The binder covers a largely acidic helical face of dynein light chain, together with the neighbouring strand and the loop at the N-terminus. It is a nanobody of 124 residues, numbered sequentially along the chain rather than by an antibody convention. All structures and outcomes are computed, and none has been tested by experiment.

Target sequence: MSERKAVIKNADMSEEMQQDSVECATQALEKYNIEKDIAAHIKKEFDKKYNPTWHCIVGRNFGSYVTHETKHFIYFYLGQVAILLFKSG

Starting nanobody: EVQLVESGGGLVQPGGSLRLSCAASGFTFSSYAMSWVRQAPGKGLEWIGRIRRRGFTYYNPSLESLVTISRDNSKNTLYLQMNSLRAEDTATYYCARVNFKIIDKIYYRYMDVWGQGTTVTVSS

Predicted structure:
Amino acid sequence: MSERKAVIKNADMSEEMQQDSVECATQALEKYNIEKDIAAHIKKEFDKKYNPTWHCIVGRNFGSYVTHETKHFIYFYLGQVAILLFKSG
Amino acid sequence: EVQLVESGGGLVQPGGSLRLSCAASGFTFSSYAMSWVRQAPGKGLEWIGRIRRRGFTYYNPSLESLVTISRDNSKNTLYLQMNSLRAEDTATYYCARVNFKIIDKIYYRYMDVWGQGTTVTVSS
């Protein structure tokens, strides 16, 4: 599959972490087909690399309202898939 | 003057291991993500993986269990450790500097500087 277009809709996050978010999600979408598994992969990688506790939601049509640590929030599309990733706790 | 020079290629027996090096000069190595890419004879380019400046790695899923990418920012050197080598791993191996841009909320990733390559031959 060709590379998917990545569109960052909203971010409160360092540019380096934004880059890692997109790259991690790209790898997850290549490995997994089920949204739950994609989200689990991204969350686990970020807990490992940037310390707990991260939360990740993956889907095509969802609403969300969350509280996050400053500089630890991103919401982006990778193709038609929306990814919400943030640290809280 | 930006330059990447790969080394460590050569002949290796099937099942063997090899570590490739990529010496960087002419830029602030510690500020860039780096990639390894290979090209088998008569084939297209195959991405192996990428390492972020602080060590966060991303791999081609088909190669993830066979390779490890690391870097030593104090030596301006990128490494590729390959294990359990097979004949299909015969290729020219390139290192590349990775750059990123966000333009109008669109994220772009590209390799802007490449080395000349080092050849690995896996044969009895």

Initially, CDR2 lies across the target's helices, while CDR3 pairs with the backbone of target A6 and I8 and reaches target E3 and E23. Each step mutates the binder and is compared with the reference, the best design so far.

## Step 1

I106L+R109N is expected to reduce affinity. In the reference, binder I106 rests against target K5, and binder R109 forms salt bridges with target E3 and E23. The mutant cannot be placed reliably. Loss of the positive charge is a plausible cause, although the mutations are not separated.

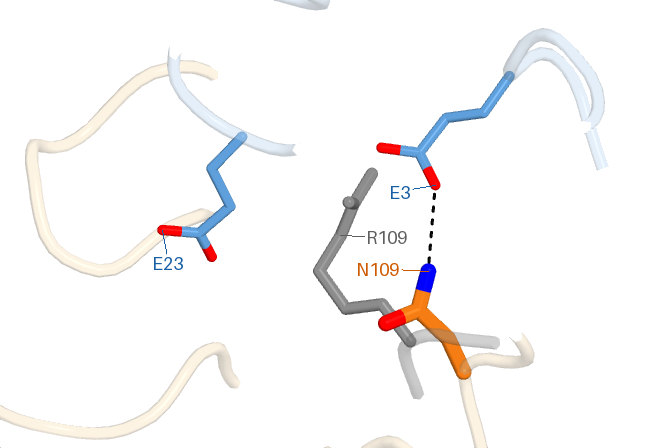
R109N beside target E3 and E23, with the old side chain gray, the new one orange and target residues blue. Only one of the repeated predictions is pictured each time, with dashes for its possible hydrogen bonds; the discussion ignores those that don't recur across predictions.

## Step 2

With Y58F+R109K, predicted affinity decreases, and the binding mode becomes uncertain. Binder Y58 hydrogen-bonds to target D20 and lies against E23, C24 and Q27. Phenylalanine lacks the hydroxyl for that bond, while lysine reshapes the charged group at 109, so either could contribute.

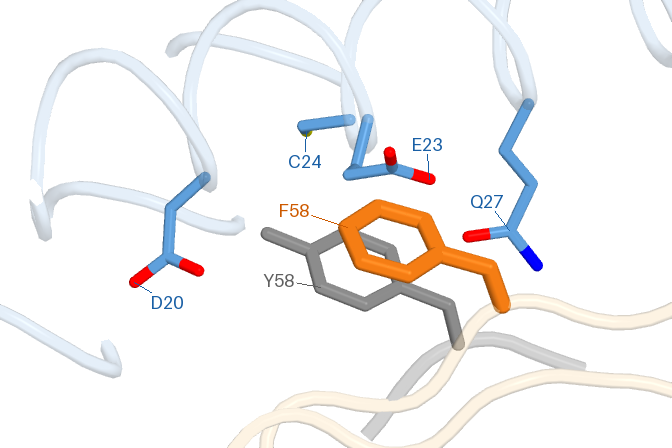
Y58F with target D20, E23, C24 and Q27.

## Step 3

R54N leaves predicted affinity essentially unchanged. The arginine only grazes target E16, whereas the asparagine hydrogen-bonds to target E16, D20 and Y50. The contacts do not explain why this brings no gain, and the starting design remains the reference.

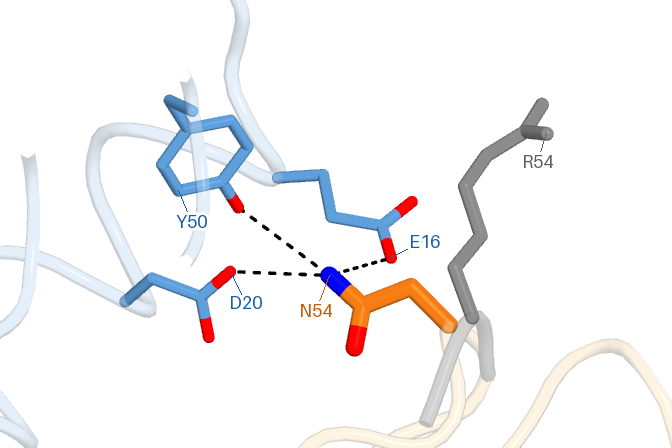
R54N with target E16, D20 and Y50.

## Step 4

R109Y gives a large predicted loss, with no dependable model of the complex. A neutral aromatic ring cannot replace the salt bridges to target E3 and E23, which suggests that this acidic site calls for a cation.

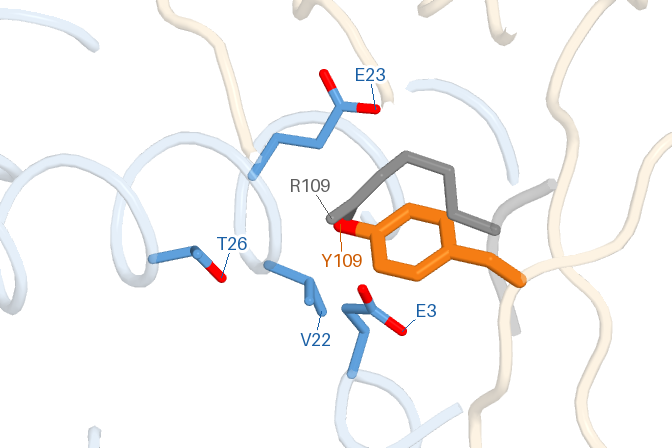
R109Y with target E3, V22, E23 and T26.

## Step 5

R109K is predicted to bind more weakly, and its orientation is unresolved. Charge alone thus seems insufficient: arginine's broad guanidinium group may span target E3 and E23 better than lysine's amine. This mutation could also account for the loss in step 2.

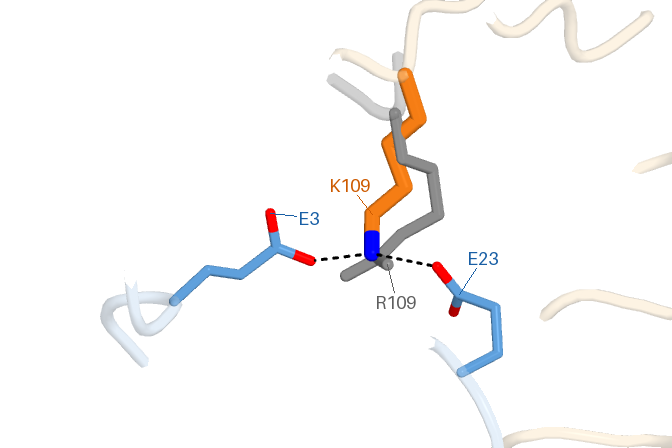
R109K with target E3 and E23.

## Step 6

R54N+Y58A is expected to enhance affinity and becomes the reference. Binder A58 gives up the tyrosine's contacts and merely brushes target E30, N54 has no persistent partner, and the nanobody shifts. Binder R50 exchanges its salt bridge with target E23 for one with E3. Binder R52 releases target Q19 and D20, while binder R53 takes up D20 but approaches the like charge of target K49.

Since R54N alone is neutral, removing the ring probably allows a more favorable seating, perhaps in cooperation with N54.

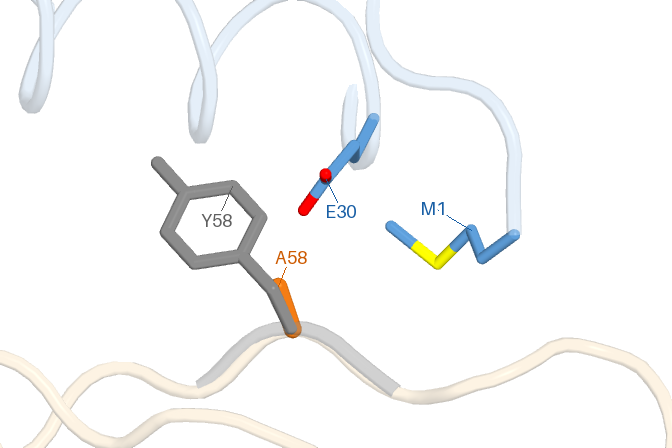
Y58A with target M1 and E30, the old binder superposed on the new pose.

## Step 7

Computed binding holds steady with I103V+K105N, and the pair is not retained. Neither residue at 103 consistently reaches the target. Binder N105 loses the lysine's packing against target I8 but keeps the main-chain hydrogen bond to it, suggesting that the backbone matters most here.

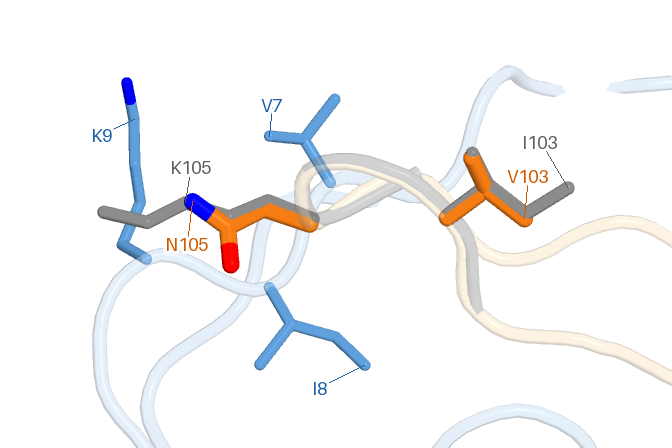
I103V+K105N with target V7, I8 and K9.

## Step 8

F100L sharply decreases predicted affinity and leaves no trustworthy pose. Binder F100 lies against target Q19, and its flat ring may cover this part of the helix in a way that the smaller, branched leucine cannot.

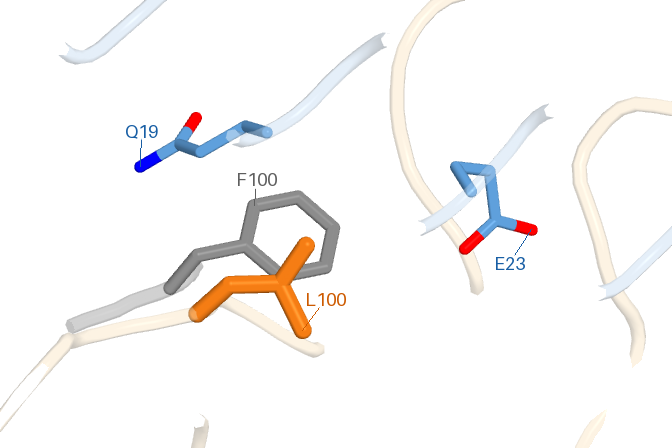
F100L with target Q19 and E23.

## Step 9

Computed binding goes down steeply with R52H+Y107P, and the complex is poorly defined. Binder R52 only skims target E23 and Q27. Binder Y107, by contrast, pairs with the backbone of target A6, packs against A6, Q19, V22 and E23, and hydrogen-bonds to E23. Proline lacks both the aromatic ring and a backbone NH, making it the likelier cause, though histidine may contribute.

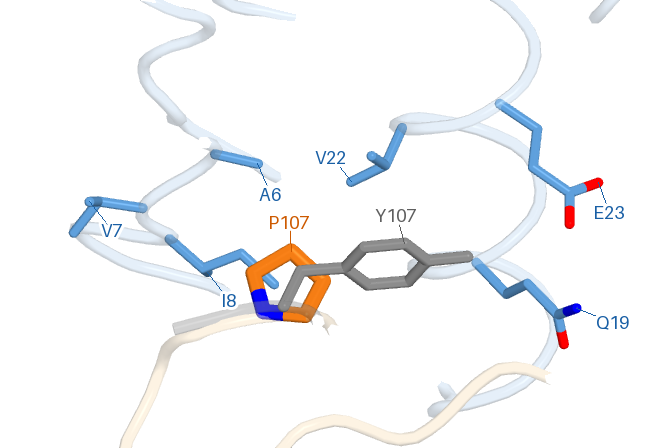
Y107P with target A6, V7, I8, Q19, V22 and E23.

## Step 10

Y59I+Y107A is predicted to bind much more weakly, without settling into a clear position. Binder Y59 has no lasting target contact in the reference. Alanine at 107 permits backbone pairing but cannot reach across target Q19, V22 and E23, so the missing side chain is a plausible explanation.

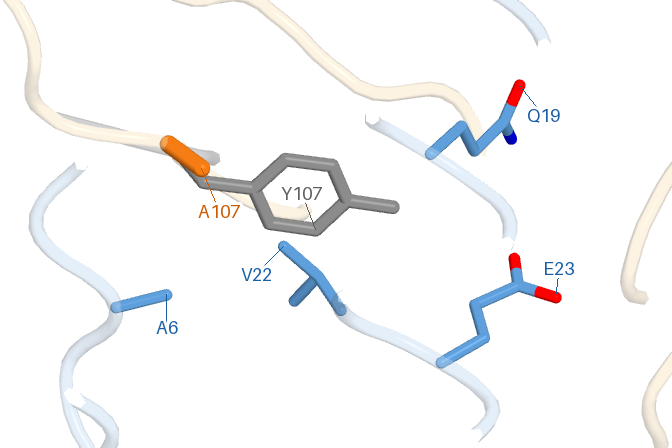
Y107A with target A6, Q19, V22 and E23.

## Step 11

Y59N+Y107L produces a large predicted loss. Binder L107 keeps the backbone bond to target A6 and still meets Q19 and V22, but loses the packing against A6 and E23 and the hydrogen bond to E23. Hydrophobic bulk may therefore be insufficient. Position 59 stays out of steady contact, although an indirect effect is possible.

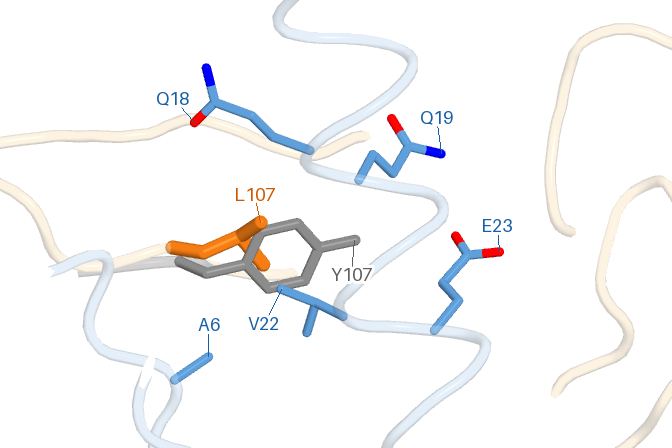
Y107L with target A6, Q18, Q19, V22 and E23.

## Step 12

R52K+I102L is expected to reduce affinity greatly. Binder I102 sits against target I8 and Q18, where leucine's different branching could fit poorly, while binder R52 makes only marginal contact. With no reliable structure for the mutant, the loss cannot be assigned to either mutation.

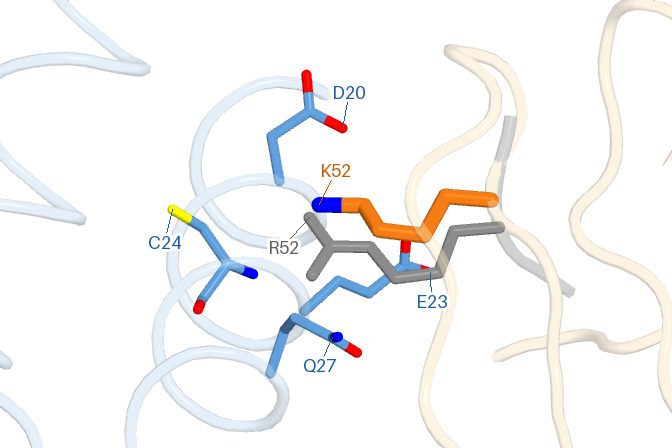
R52K with target D20, E23, C24 and Q27.

## Step 13

With F56L, computed binding goes down. Binder F56 leans on target Q27, whereas leucine keeps no stable contact. The ring probably supplies the reach and flat surface needed to meet the helix.

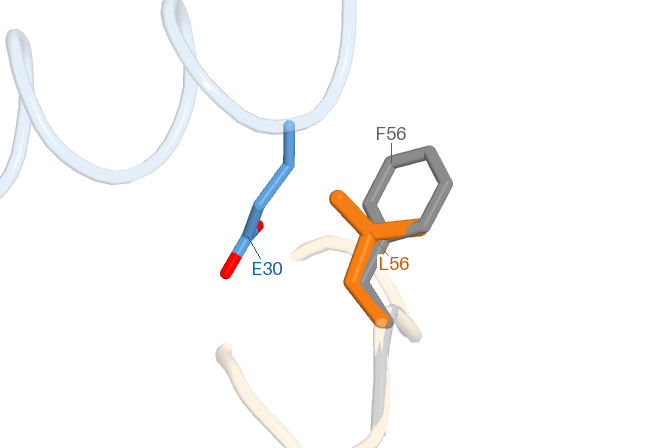
F56L with target E30, the old binder superposed on the new pose.

## Step 14

For R52K+Y107F, predicted affinity falls sharply and the placement is uncertain. Phenylalanine keeps the ring but lacks the hydroxyl that can bond to target E23. However, R52K also appears in the large loss of step 12, so the hydroxyl's importance is not established.

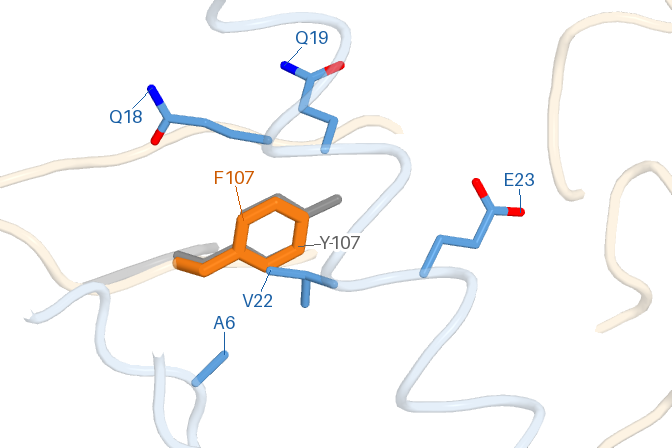
Y107F with target A6, Q18, Q19, V22 and E23.

## Step 15

R52N is predicted to bind more tightly and is carried forward. The arginine grazes target E23 and Q27, and the asparagine only E23, so the contacts do not explain the gain. A long, poorly engaged side chain may be a burden in the shifted pose.

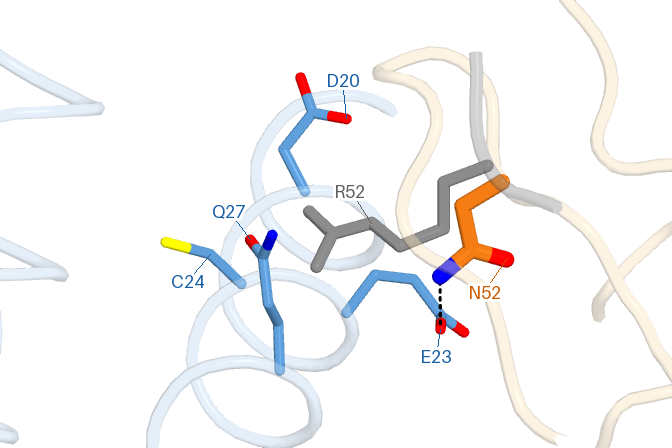
R52N with target D20, E23, C24 and Q27.

## Step 16

F100Y+R109N brings a large predicted loss, and no credible complex emerges. Binder F100 now covers target E15 and Q19, while binder R109 bridges target E3 and E23 and hydrogen-bonds to T26. Removing the arginine is a likely cause given steps 4 and 5, and the effect of the added hydroxyl at 100 is unknown.

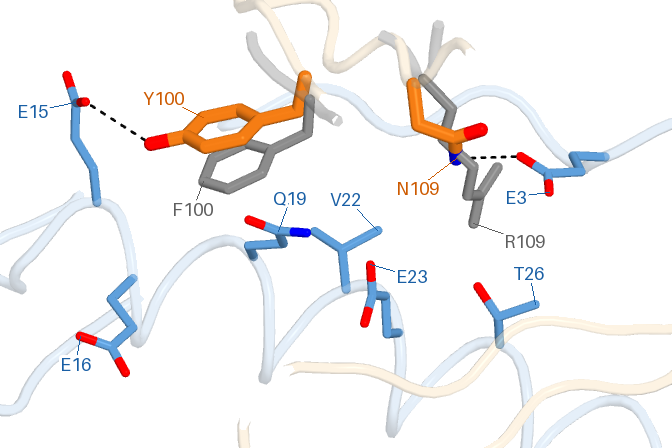
F100Y+R109N with target E3, E15, Q19, E23 and T26.

## Step 17

I102S decreases predicted affinity. Isoleucine packs against target I8 and Q18, whereas the small, polar serine scarcely reaches I8. Binder Y107 gains contact with target I8, and binder F100 trades target E15 for E23, but these adjustments apparently do not replace the lost nonpolar surface.

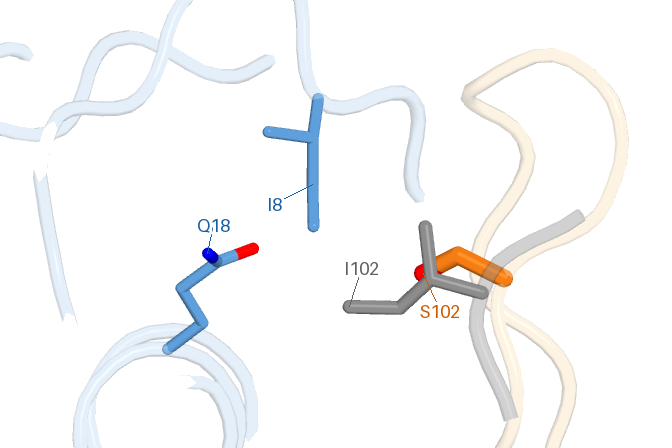
I102S with target I8 and Q18.

## Step 18

N52G+V98T yields a large predicted gain and becomes the reference. Binder G52 loses the asparagine's faint contact with target E23, and neither residue at 98 steadily touches the target. The gains appear elsewhere: binder N54 hydrogen-bonds to and packs against target D20, while binder R53 bonds to target Y50 and escapes the like charge of target K49. Glycine may let CDR2 settle more closely, but its effect is not separated from that of V98T.

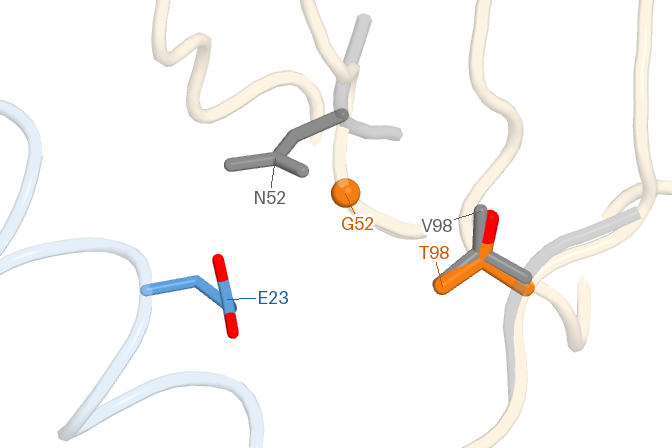
N52G+V98T with target E23.

## The resulting interface

The best design is that of step 18, which carries R52G+R54N+Y58A+V98T relative to the start. It is predicted to bind much more tightly than the starting nanobody, and its interface is modelled with confidence.

Final nanobody: EVQLVESGGGLVQPGGSLRLSCAASGFTFSSYAMSWVRQAPGKGLEWIGRIGRNGFTAYNPSLESLVTISRDNSKNTLYLQMNSLRAEDTATYYCARTNFKIIDKIYYRYMDVWGQGTTVTVSS

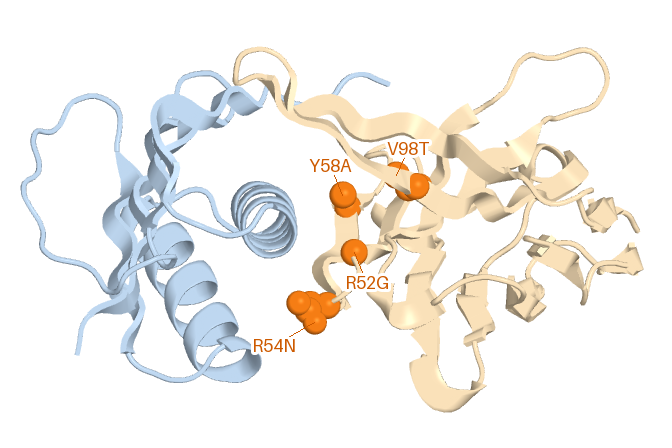
The final complex, with the target pale blue, the binder pale orange and side chains that differ from the start as orange spheres.

In CDR3, the predictions favor main-chain pairing of binder positions 105 and 107 with target I8 and A6. Around this pairing, they favor tyrosine at 107 against target Q19, V22 and E23, phenylalanine at 100 over target E15 and Q19, and isoleucine at 102 against target I8. Position 109 is best served by arginine, which shares target E3 and E23 with binder R50.

In CDR2, they favor an aromatic ring at 56 against the helices, with R53 and N54 offering polar partners to target D20 and Y50. Small residues at 52 and 58 appear to make room for this arrangement, even though larger ones contact the target well at the start. The changes to avoid are replacing binder R109, even with lysine, trading the rings at 56, 100 and probably 107 for aliphatic side chains, and making position 102 small and polar.